User: Which surface of the target does this antibody cover? The target is an iron chaperone from Shewanella algae, perhaps only one domain of it. The sequences are:
Target: MSNSDLKSSEVDDYISAQSADVRKVLEELRSVIWKSAPYICELMNYNIPAFALVEGGKREKQIMIAGYKKHVGFYPHPDVIEEFKNSYRASNTQKVLFNFL
Starting antibody, heavy and light variable domains: VH: QVQLQQSGSEMARPGASVKLPCKASGDSFTRYTIHWVKQRHGHGPEWIGNIQPGRGSTNYAEKFKNKVTLTVDRSSRTVYMHLSRLTSEDSAVYYCTRPNFQLGFDYWGQGTSLTVSS VL: DILMTQTPLSLPVSLGDQASISCRSSQNLLNPGEHDILEWYLQRPGQSPKLLIYKADNRASGVPDRFSGSGSGTDFTLKISRVEAEDLGIYYCFQGLQPPYTFGGGTKLEIK

Predicted complex (target, then binder):
């Protein structure tokens, strides 16, 4: 199953509505998030892009991102941060994502 | 052109189950979340839940979690709402709807009128 | 759950009148992206709801400019500058911020 079948058009639309510089950063964050865990479900929560790290994961299992006029917001839930910090063998992708904090 | 096609009327007995279709036309079937809304006569709408047709992922309002199951048949481009253990309280119009670029519900089915009676 | 409260329940008007409908949410609807996730819908008799306003103050495609939305946080207003016959029906506000998504109880706009 291709990634295009698993990605949300609502997230595509949100990102495409941003300025060029913000759009580029959001797509980079999206890419890094998709690489950070074995399961990613892309959805809208709080009407911004959200990424559940487990099937059916609610806010406490999610990372959210947002676009502003000239910057981006990156909102991992504290429980996601704690899980990455407590990982005995954190992946390189998880380490990159953690450094955005 | 996006259209959501629903059946017009459904009849059922108390205790039975029904399966209400929502057939989507257009190129975006797997890409947009399909939502379901219940509206009893003389009442405001209630959000039931949604399904992402590509992955099949669902989210339900707690009130409907044990009443409703949403499924997808990608080959027929149809989402189904399964209602179980029907009572007269389930008599309502059921709409399927989906968001547009603005992320509001811009496309609505015509609604299915379900009547549950003995 | 976010409770949405509309006033008035019924709003009798004459054609050409200005109309104003209020919606209050039990929680702040401002999202992290600094948008109020509040929508307005019109449901004409026998029809599906129709999106009028999204993100509190943006008109959906094809919606006449006599409709305007305003407000922020928990307090929102829909105004119709000159009511026309096609505007009659029931108006609902809606929060799309977080599940379960919720509608207001409705305001019926009807002829005096």

Advisor: The heavy chain sits mostly over the target's N-terminal stretch, residues 4 to 14, which is largely helical and carries the acids Asp5, Glu10, Asp12 and Asp13. Heavy-chain Arg31, Tyr32 and Thr33 contact Ser9, Glu10, Asp12 and Asp13, while Arg55 reaches Leu6, Tyr39, Ile40 and Cys41. The light chain covers a neighbouring patch around Tyr46, Asn47, Ile48, Tyr68 and Tyr75. The structures and the outcomes here are all computed, so read each change in binding as a forecast from a model, not a measurement. Residues are numbered sequentially along each chain.

User: Round one is light-chain E34L, in CDR-L1. What is its effect on affinity for the target?

Advisor: Predicted affinity decreases, by a large margin, so the template stays as it is. In the template, light-chain Glu34 packs against target Tyr68. With leucine there, the model no longer settles on a reliable placement. One inference is that this spot favors an acidic side chain over a greasy one.

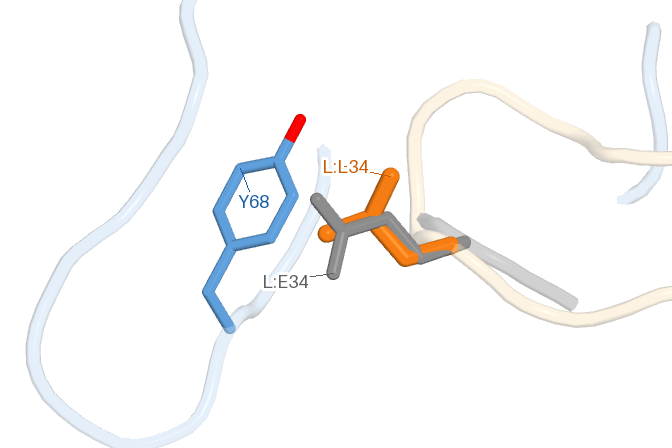
Light-chain E34L beside target Tyr68, with the old side chain in gray, the new one in orange and the target in blue. Only one of the repeated predictions is pictured each time, with dashes for its possible hydrogen bonds; the text follows the consensus of the predictions, so the two can differ.

User: Next is heavy-chain F101V, in CDR-H3. Which binds more tightly, the variant or the template?

Advisor: Neither; they are predicted to be equivalent, and the template keeps Phe101. Both side chains pack against target Asp13. Valine is smaller but also nonpolar, which may be why so little changes.

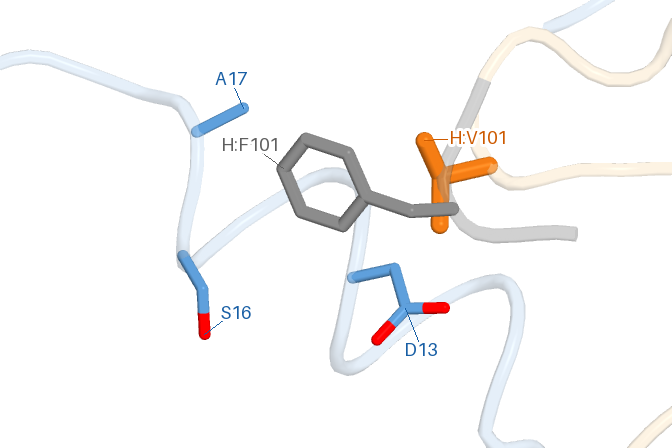
Heavy-chain F101V near target Asp13, Ser16 and Ala17.

User: Round three makes four edits at once: heavy-chain N100R in CDR-H3, with light-chain N31V, G33M and E34K in CDR-L1. Does the set raise, lower or preserve binding?

Advisor: It is predicted to lower it, by a large margin, and none of the four is kept. In the template, light-chain Asn31 hydrogen-bonds to the backbone of target Tyr46 and packs on its ring, and Glu34 packs on Tyr68. Light-chain Gly33 and heavy-chain Asn100 make only slight contact. None of the new side chains is placed with confidence. E34K does reverse a charge, but the edits came together, so the loss can't be pinned on any one.

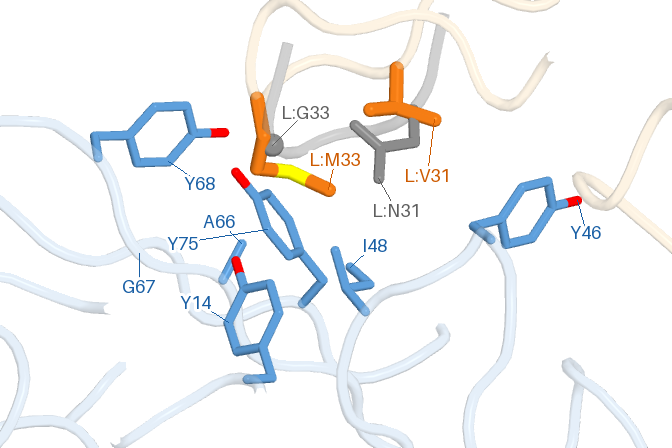
Light-chain N31V and G33M, laid onto the earlier design's pose, near target Tyr46, Ile48, Tyr68 and Tyr75.

User: Now heavy-chain R55I, in CDR-H2. What happens to affinity?

Advisor: Predicted affinity increases, plainly, and Ile55 joins the template. The arginine had packed on target Leu6, Tyr39 and Cys41 and hydrogen-bonded to the backbone of Ile40. The isoleucine gives that up and packs on Met1 instead, and light-chain Gln98 also loses its hydrogen bond to Tyr46. Counted as contacts, this looks like a loss, so they don't explain the gain. A nonpolar side chain meeting nonpolar Met1 is at most a partial reason.

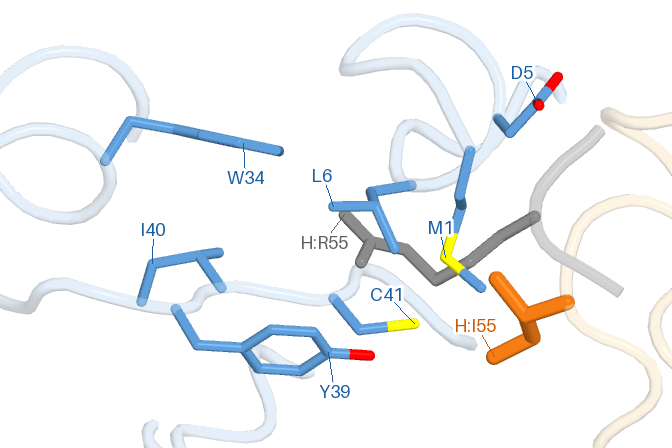
Heavy-chain R55I near target Met1, Leu6, Tyr39, Ile40 and Cys41.

User: With Ile55 in place, take heavy-chain Q52H, also in CDR-H2. Which binds more tightly?

Advisor: The template does, by a large predicted margin, so Gln52 stays. Its side chain hydrogen-bonds to the backbone of target Glu42. The histidine has no dependable placement, so that bond can't be counted on. Whether its loss drives the result is left open.

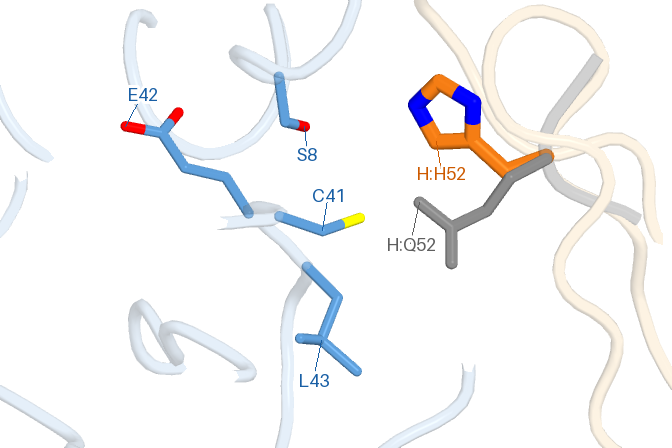
Heavy-chain Q52H near target Ser8, Cys41, Glu42 and Leu43.

User: Heavy-chain Q102Y is next, in CDR-H3. Does it raise, lower or preserve binding?

Advisor: It is predicted to preserve it, and the template keeps Gln102. That glutamine has no steady contact with the target. The tyrosine packs on Glu10, Asp13, Tyr14, Ala17 and Met44, and its backbone hydrogen-bonds to Asn47. Why so many added contacts bring no predicted gain isn't clear from the model.

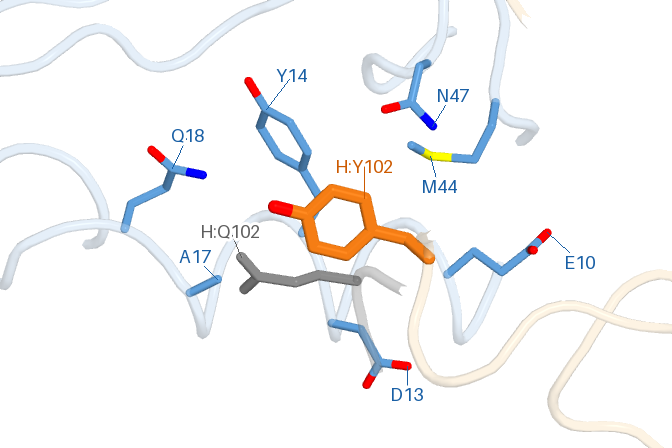
Heavy-chain Q102Y near target Glu10, Asp13, Tyr14, Ala17, Met44 and Asn47.

User: What does heavy-chain G54F, in CDR-H2, do to affinity?

Advisor: Predicted affinity decreases, by a large margin, and Gly54 stays. The glycine only grazes target Asp5, and the phenylalanine can't be placed reliably. The likely problem is size: a bulky ring replaces a residue with no side chain.

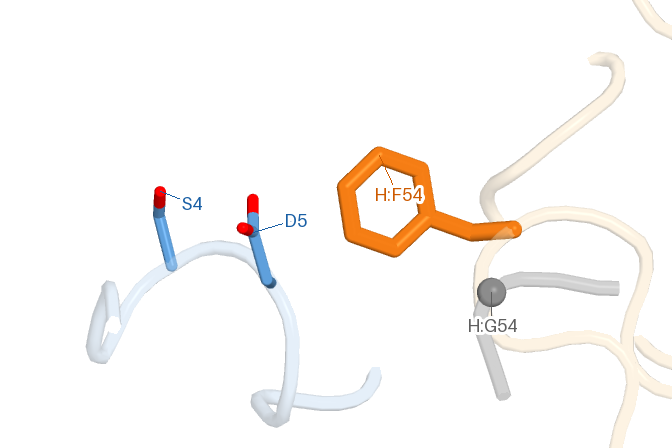
Heavy-chain G54F near target Ser4 and Asp5.

User: And heavy-chain G54E, at the same position? Does it or the template bind more tightly?

Advisor: The template, again by a large predicted margin. The glutamate has no trustworthy placement either. It adds bulk as phenylalanine does, and it also brings a negative charge close to target Asp5, so both may count against it.

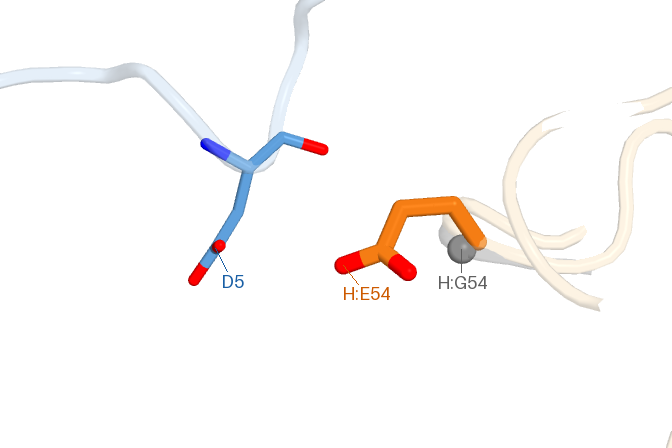
Heavy-chain G54E near target Asp5.

User: Round nine combines heavy-chain T30D in CDR-H1, Q52T and G54Q in CDR-H2, and light-chain E34M in CDR-L1. Is binding raised, lowered or preserved?

Advisor: Lowered, by a large predicted margin, so nothing carries over. The template has Gln52 bonded to the Glu42 backbone, Glu34 packed on Tyr68, and Thr30 and Gly54 lightly touching Asp5. The model is unsure where all four replacements go. G54Q again adds bulk at the glycine and E34M again removes the acid, but the set doesn't show which edit matters.

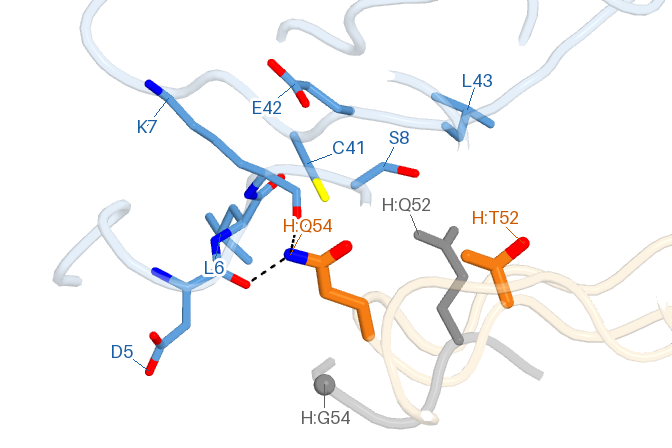
Heavy-chain Q52T and G54Q near target Asp5, Ser8, Cys41 and Glu42.

User: Another group: heavy-chain S28A and T33N in CDR-H1, F101K in CDR-H3, and light-chain L97M in CDR-L3. How does affinity change?

Advisor: It is predicted to decrease, by a large margin, and the template is unchanged. There, heavy-chain Thr33 hydrogen-bonds to target Glu10, Phe101 packs on Asp13 and Ala17, and light-chain Leu97 packs on Tyr46, while Ser28 just brushes Ser9. No replacement has a confident position. Lysine near Asp13 would pair opposite charges, yet the set still fares badly, and the cause can't be separated out.

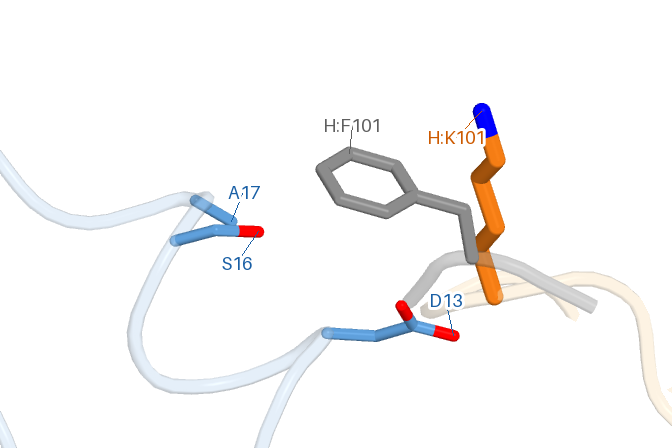
Heavy-chain F101K near target Asp13, Ser16 and Ala17.

User: Back to light-chain position 34, with E34D. Which binds more tightly, the variant or the template?

Advisor: The E34D variant, by a plain predicted margin, and Asp34 joins Ile55 in the template. Aspartate still packs on target Tyr68. Nearby, the backbone hydrogen bond to Tyr68 passes from light-chain Pro32 to Gly33. The edit keeps the negative charge on a shorter side chain, which fits the idea that an acid suits this spot.

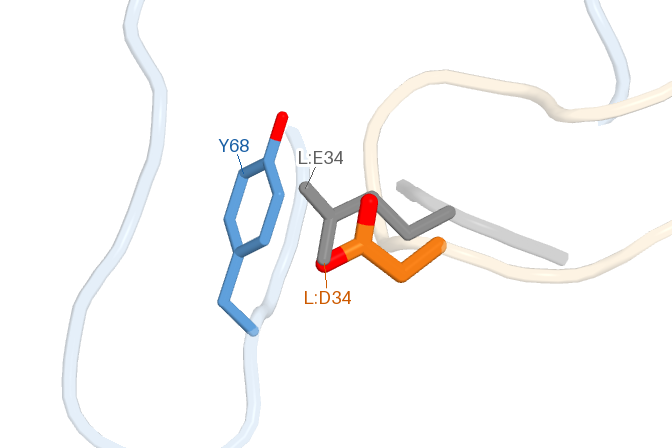
Light-chain E34D beside target Tyr68.

User: Round twelve has heavy-chain S28D in CDR-H1 and Q52F in CDR-H2, with light-chain D57S in CDR-L2 and G96S in CDR-L3. Does the set raise, lower or preserve binding?

Advisor: It is predicted to raise it, plainly, and all four edits enter the template. Heavy-chain Asp28 hydrogen-bonds to target Ser9, where Ser28 made only slight contact. Phe52 gives up the bond to the Glu42 backbone and packs on Ser8. Thr33 now packs on Glu10, and Ile55 on Asp5 and Leu6, though Arg31 loses a hydrogen bond to Ser9. Light-chain position 57 has no steady contact before or after, and position 96 still only grazes Asn47. The new heavy-chain contacts may help, but the gain belongs to the set.

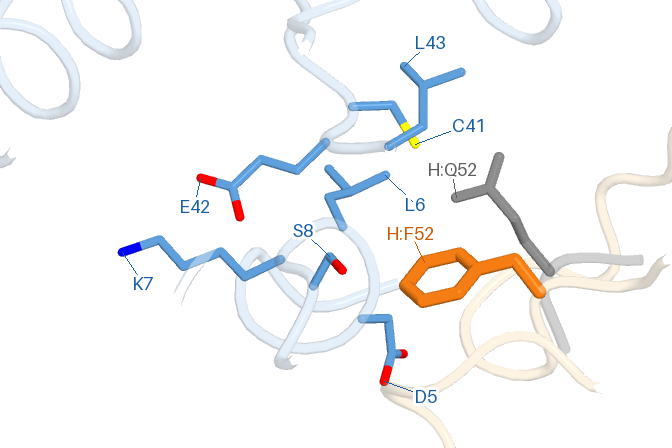
Heavy-chain Q52F near target Leu6, Ser8, Cys41 and Glu42.

User: From that template, try heavy-chain D28Y and T30F in CDR-H1 with light-chain H35N and I37F in CDR-L1. What is the effect on affinity?

Advisor: Predicted affinity decreases, by a large margin, and none is kept. Asp28 has its hydrogen bond to target Ser9, and light-chain Ile37 packs on Asn47. Heavy-chain Thr30 and light-chain His35 have no steady contact. The replacements are all placed without confidence. Three of them add aromatic bulk, which may be too much together, but no single edit can be blamed.

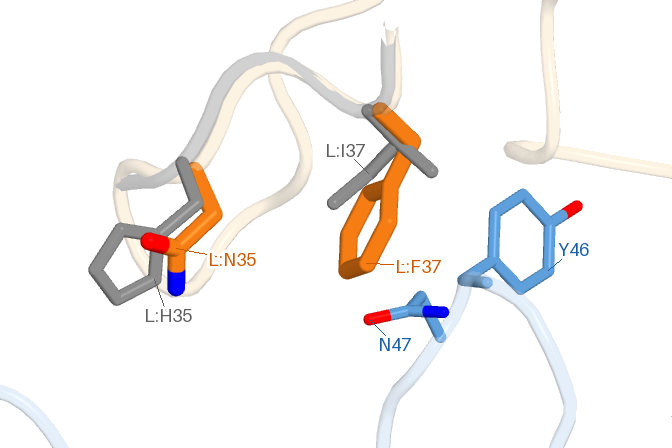
Light-chain H35N and I37F, laid onto the earlier design's pose, near target Tyr46 and Asn47.

User: Heavy-chain F101D, then, in CDR-H3. Which is the tighter binder?

Advisor: The template, by a large predicted margin, so Phe101 stays. It packs on target Asp13, and the aspartate has no clear placement. Putting a second negative charge near Asp13 is a likely reason. The uncharged F101V, by contrast, made no predicted difference.

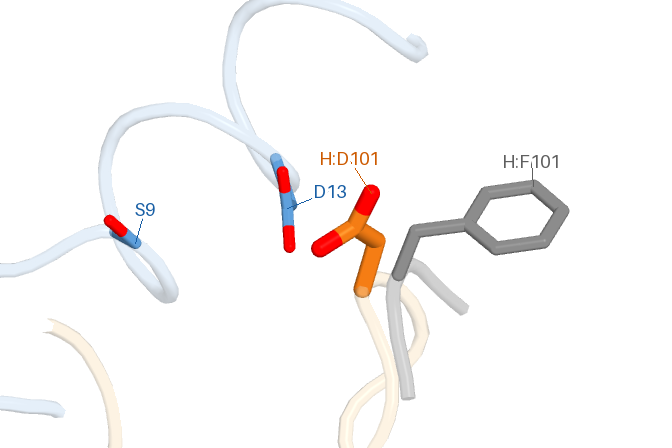
Heavy-chain F101D, laid onto the earlier design's pose, near target Ser9 and Asp13.

User: And light-chain Q98Y, in CDR-L3? Does it raise, lower or preserve binding?

Advisor: It is predicted to preserve it, and the template keeps Gln98. The glutamine both hydrogen-bonds to and packs on target Tyr46. The tyrosine keeps only the packing, while light-chain Leu97 loses its backbone bond to Tyr46 and heavy-chain Ile55 its packing on Leu6. Ring-on-ring packing may offset those losses, though the contacts don't prove it.

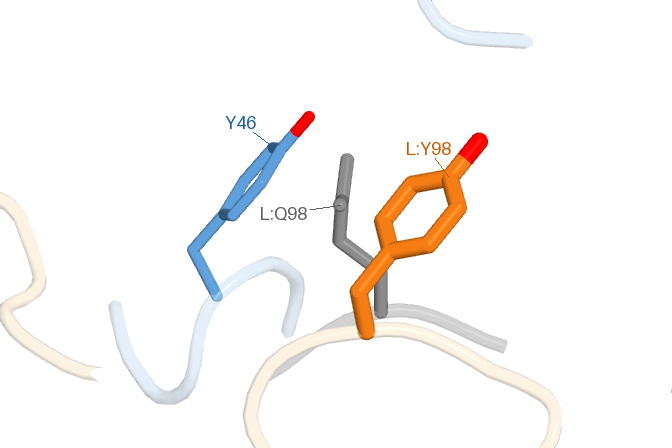
Light-chain Q98Y beside target Tyr46.

User: Next, heavy-chain Y32R in CDR-H1 and N100D in CDR-H3, with light-chain P32E and G33S in CDR-L1. How does affinity respond?

Advisor: It is predicted to decrease, by a large margin, and the template stands. Heavy-chain Tyr32 packs on target Ser9 and Glu10 and hydrogen-bonds to Asp13. Light-chain Pro32 packs on Ile48 and Tyr75, and the Gly33 backbone bonds to Tyr68. None of these contacts can be relied on in the variant. N100D does bring a negative charge towards Asp13, but its share of the loss is unknown.

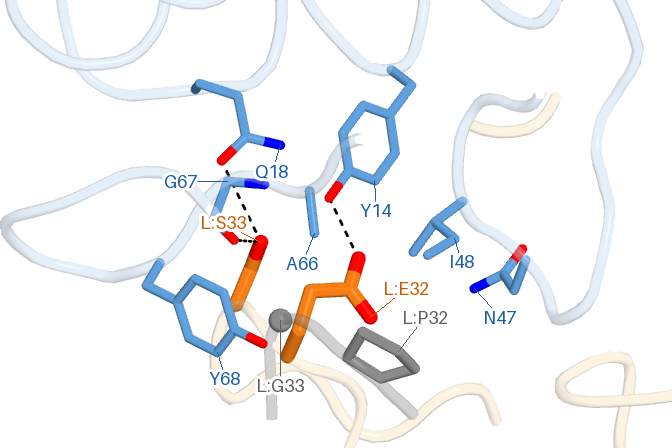
Light-chain P32E and G33S near target Tyr14, Ile48, Ala66 and Tyr68.

User: Consider light-chain G33E alone. Which binds more tightly, this variant or the template?

Advisor: The template, by a plain predicted margin, so Gly33 stays. The glutamate is well placed: it hydrogen-bonds to target Tyr14 and packs on Tyr14, Ile48 and Tyr68. The backbone bond to Tyr68 moves to light-chain Pro32. Meanwhile, heavy-chain Leu103 loses its packing on Glu10 and Tyr14, and Ile55 its packing on Asp5. Those distant losses may outweigh the local gains.

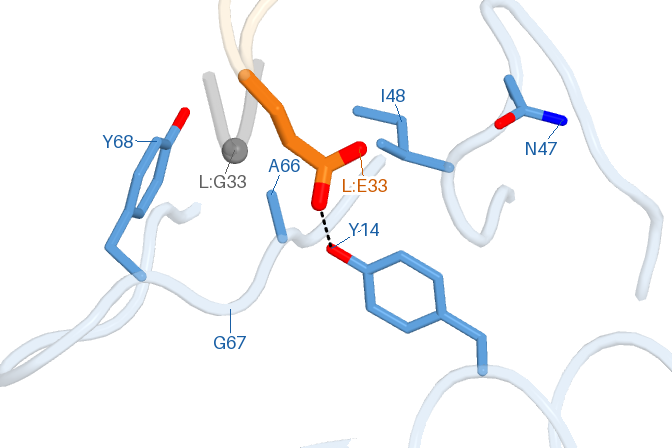
Light-chain G33E near target Tyr14, Ile48 and Tyr68.

User: Which design is the overall best, and what is its sequence?

Advisor: It is the template from round twelve, with heavy-chain S28D, Q52F and R55I and light-chain E34D, D57S and G96S. It is predicted to bind far better than the starting antibody.
Final antibody, heavy and light variable domains: VH: QVQLQQSGSEMARPGASVKLPCKASGDDFTRYTIHWVKQRHGHGPEWIGNIFPGIGSTNYAEKFKNKVTLTVDRSSRTVYMHLSRLTSEDSAVYYCTRPNFQLGFDYWGQGTSLTVSS VL: DILMTQTPLSLPVSLGDQASISCRSSQNLLNPGDHDILEWYLQRPGQSPKLLIYKASNRASGVPDRFSGSGSGTDFTLKISRVEAEDLGIYYCFQSLQPPYTFGGGTKLEIK

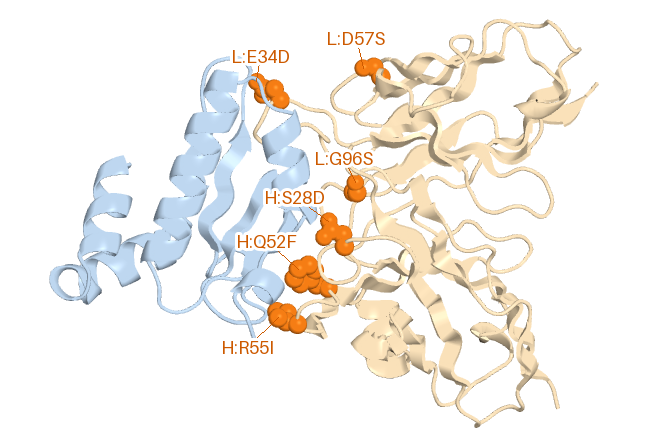
The whole final complex, with the target in pale blue, the antibody in pale orange and the side chains that differ from the start as orange spheres.

User: So what does this target want from a binder?

Advisor: On the heavy chain, the predictions favor a nonpolar side chain at 55, where isoleucine packs on target Met1, Asp5, Leu6 and Cys41. They favor glycine at 54, since phenylalanine and glutamate each do badly alone. Position 101, beside Asp13, accepts phenylalanine or valine but not aspartate; lysine was seen only within a failing group. Tyr32 and Thr33 hold Asp13 and Glu10 in the final model and are worth keeping, though neither is tested alone. At 52, histidine does badly alone, while phenylalanine belongs to a set that helps. Asp28 comes from that same set, so its own value is unproven.

On the light chain, position 34 favors a short acid against Tyr68: aspartate beats glutamate, and leucine does poorly. Gly33 is best left alone, as glutamate weakens predicted binding despite its new contacts. Asn31, Leu97 and Gln98 gather around Tyr46, and 98 takes glutamine or tyrosine equally well.

What to avoid, then, is bulk at heavy-chain 54, negative charge at heavy-chain 101, and loss of the acid at light-chain 34. Contact counts also need caution: heavy-chain Q102Y adds many for no predicted gain, and R55I gives several up yet comes out ahead.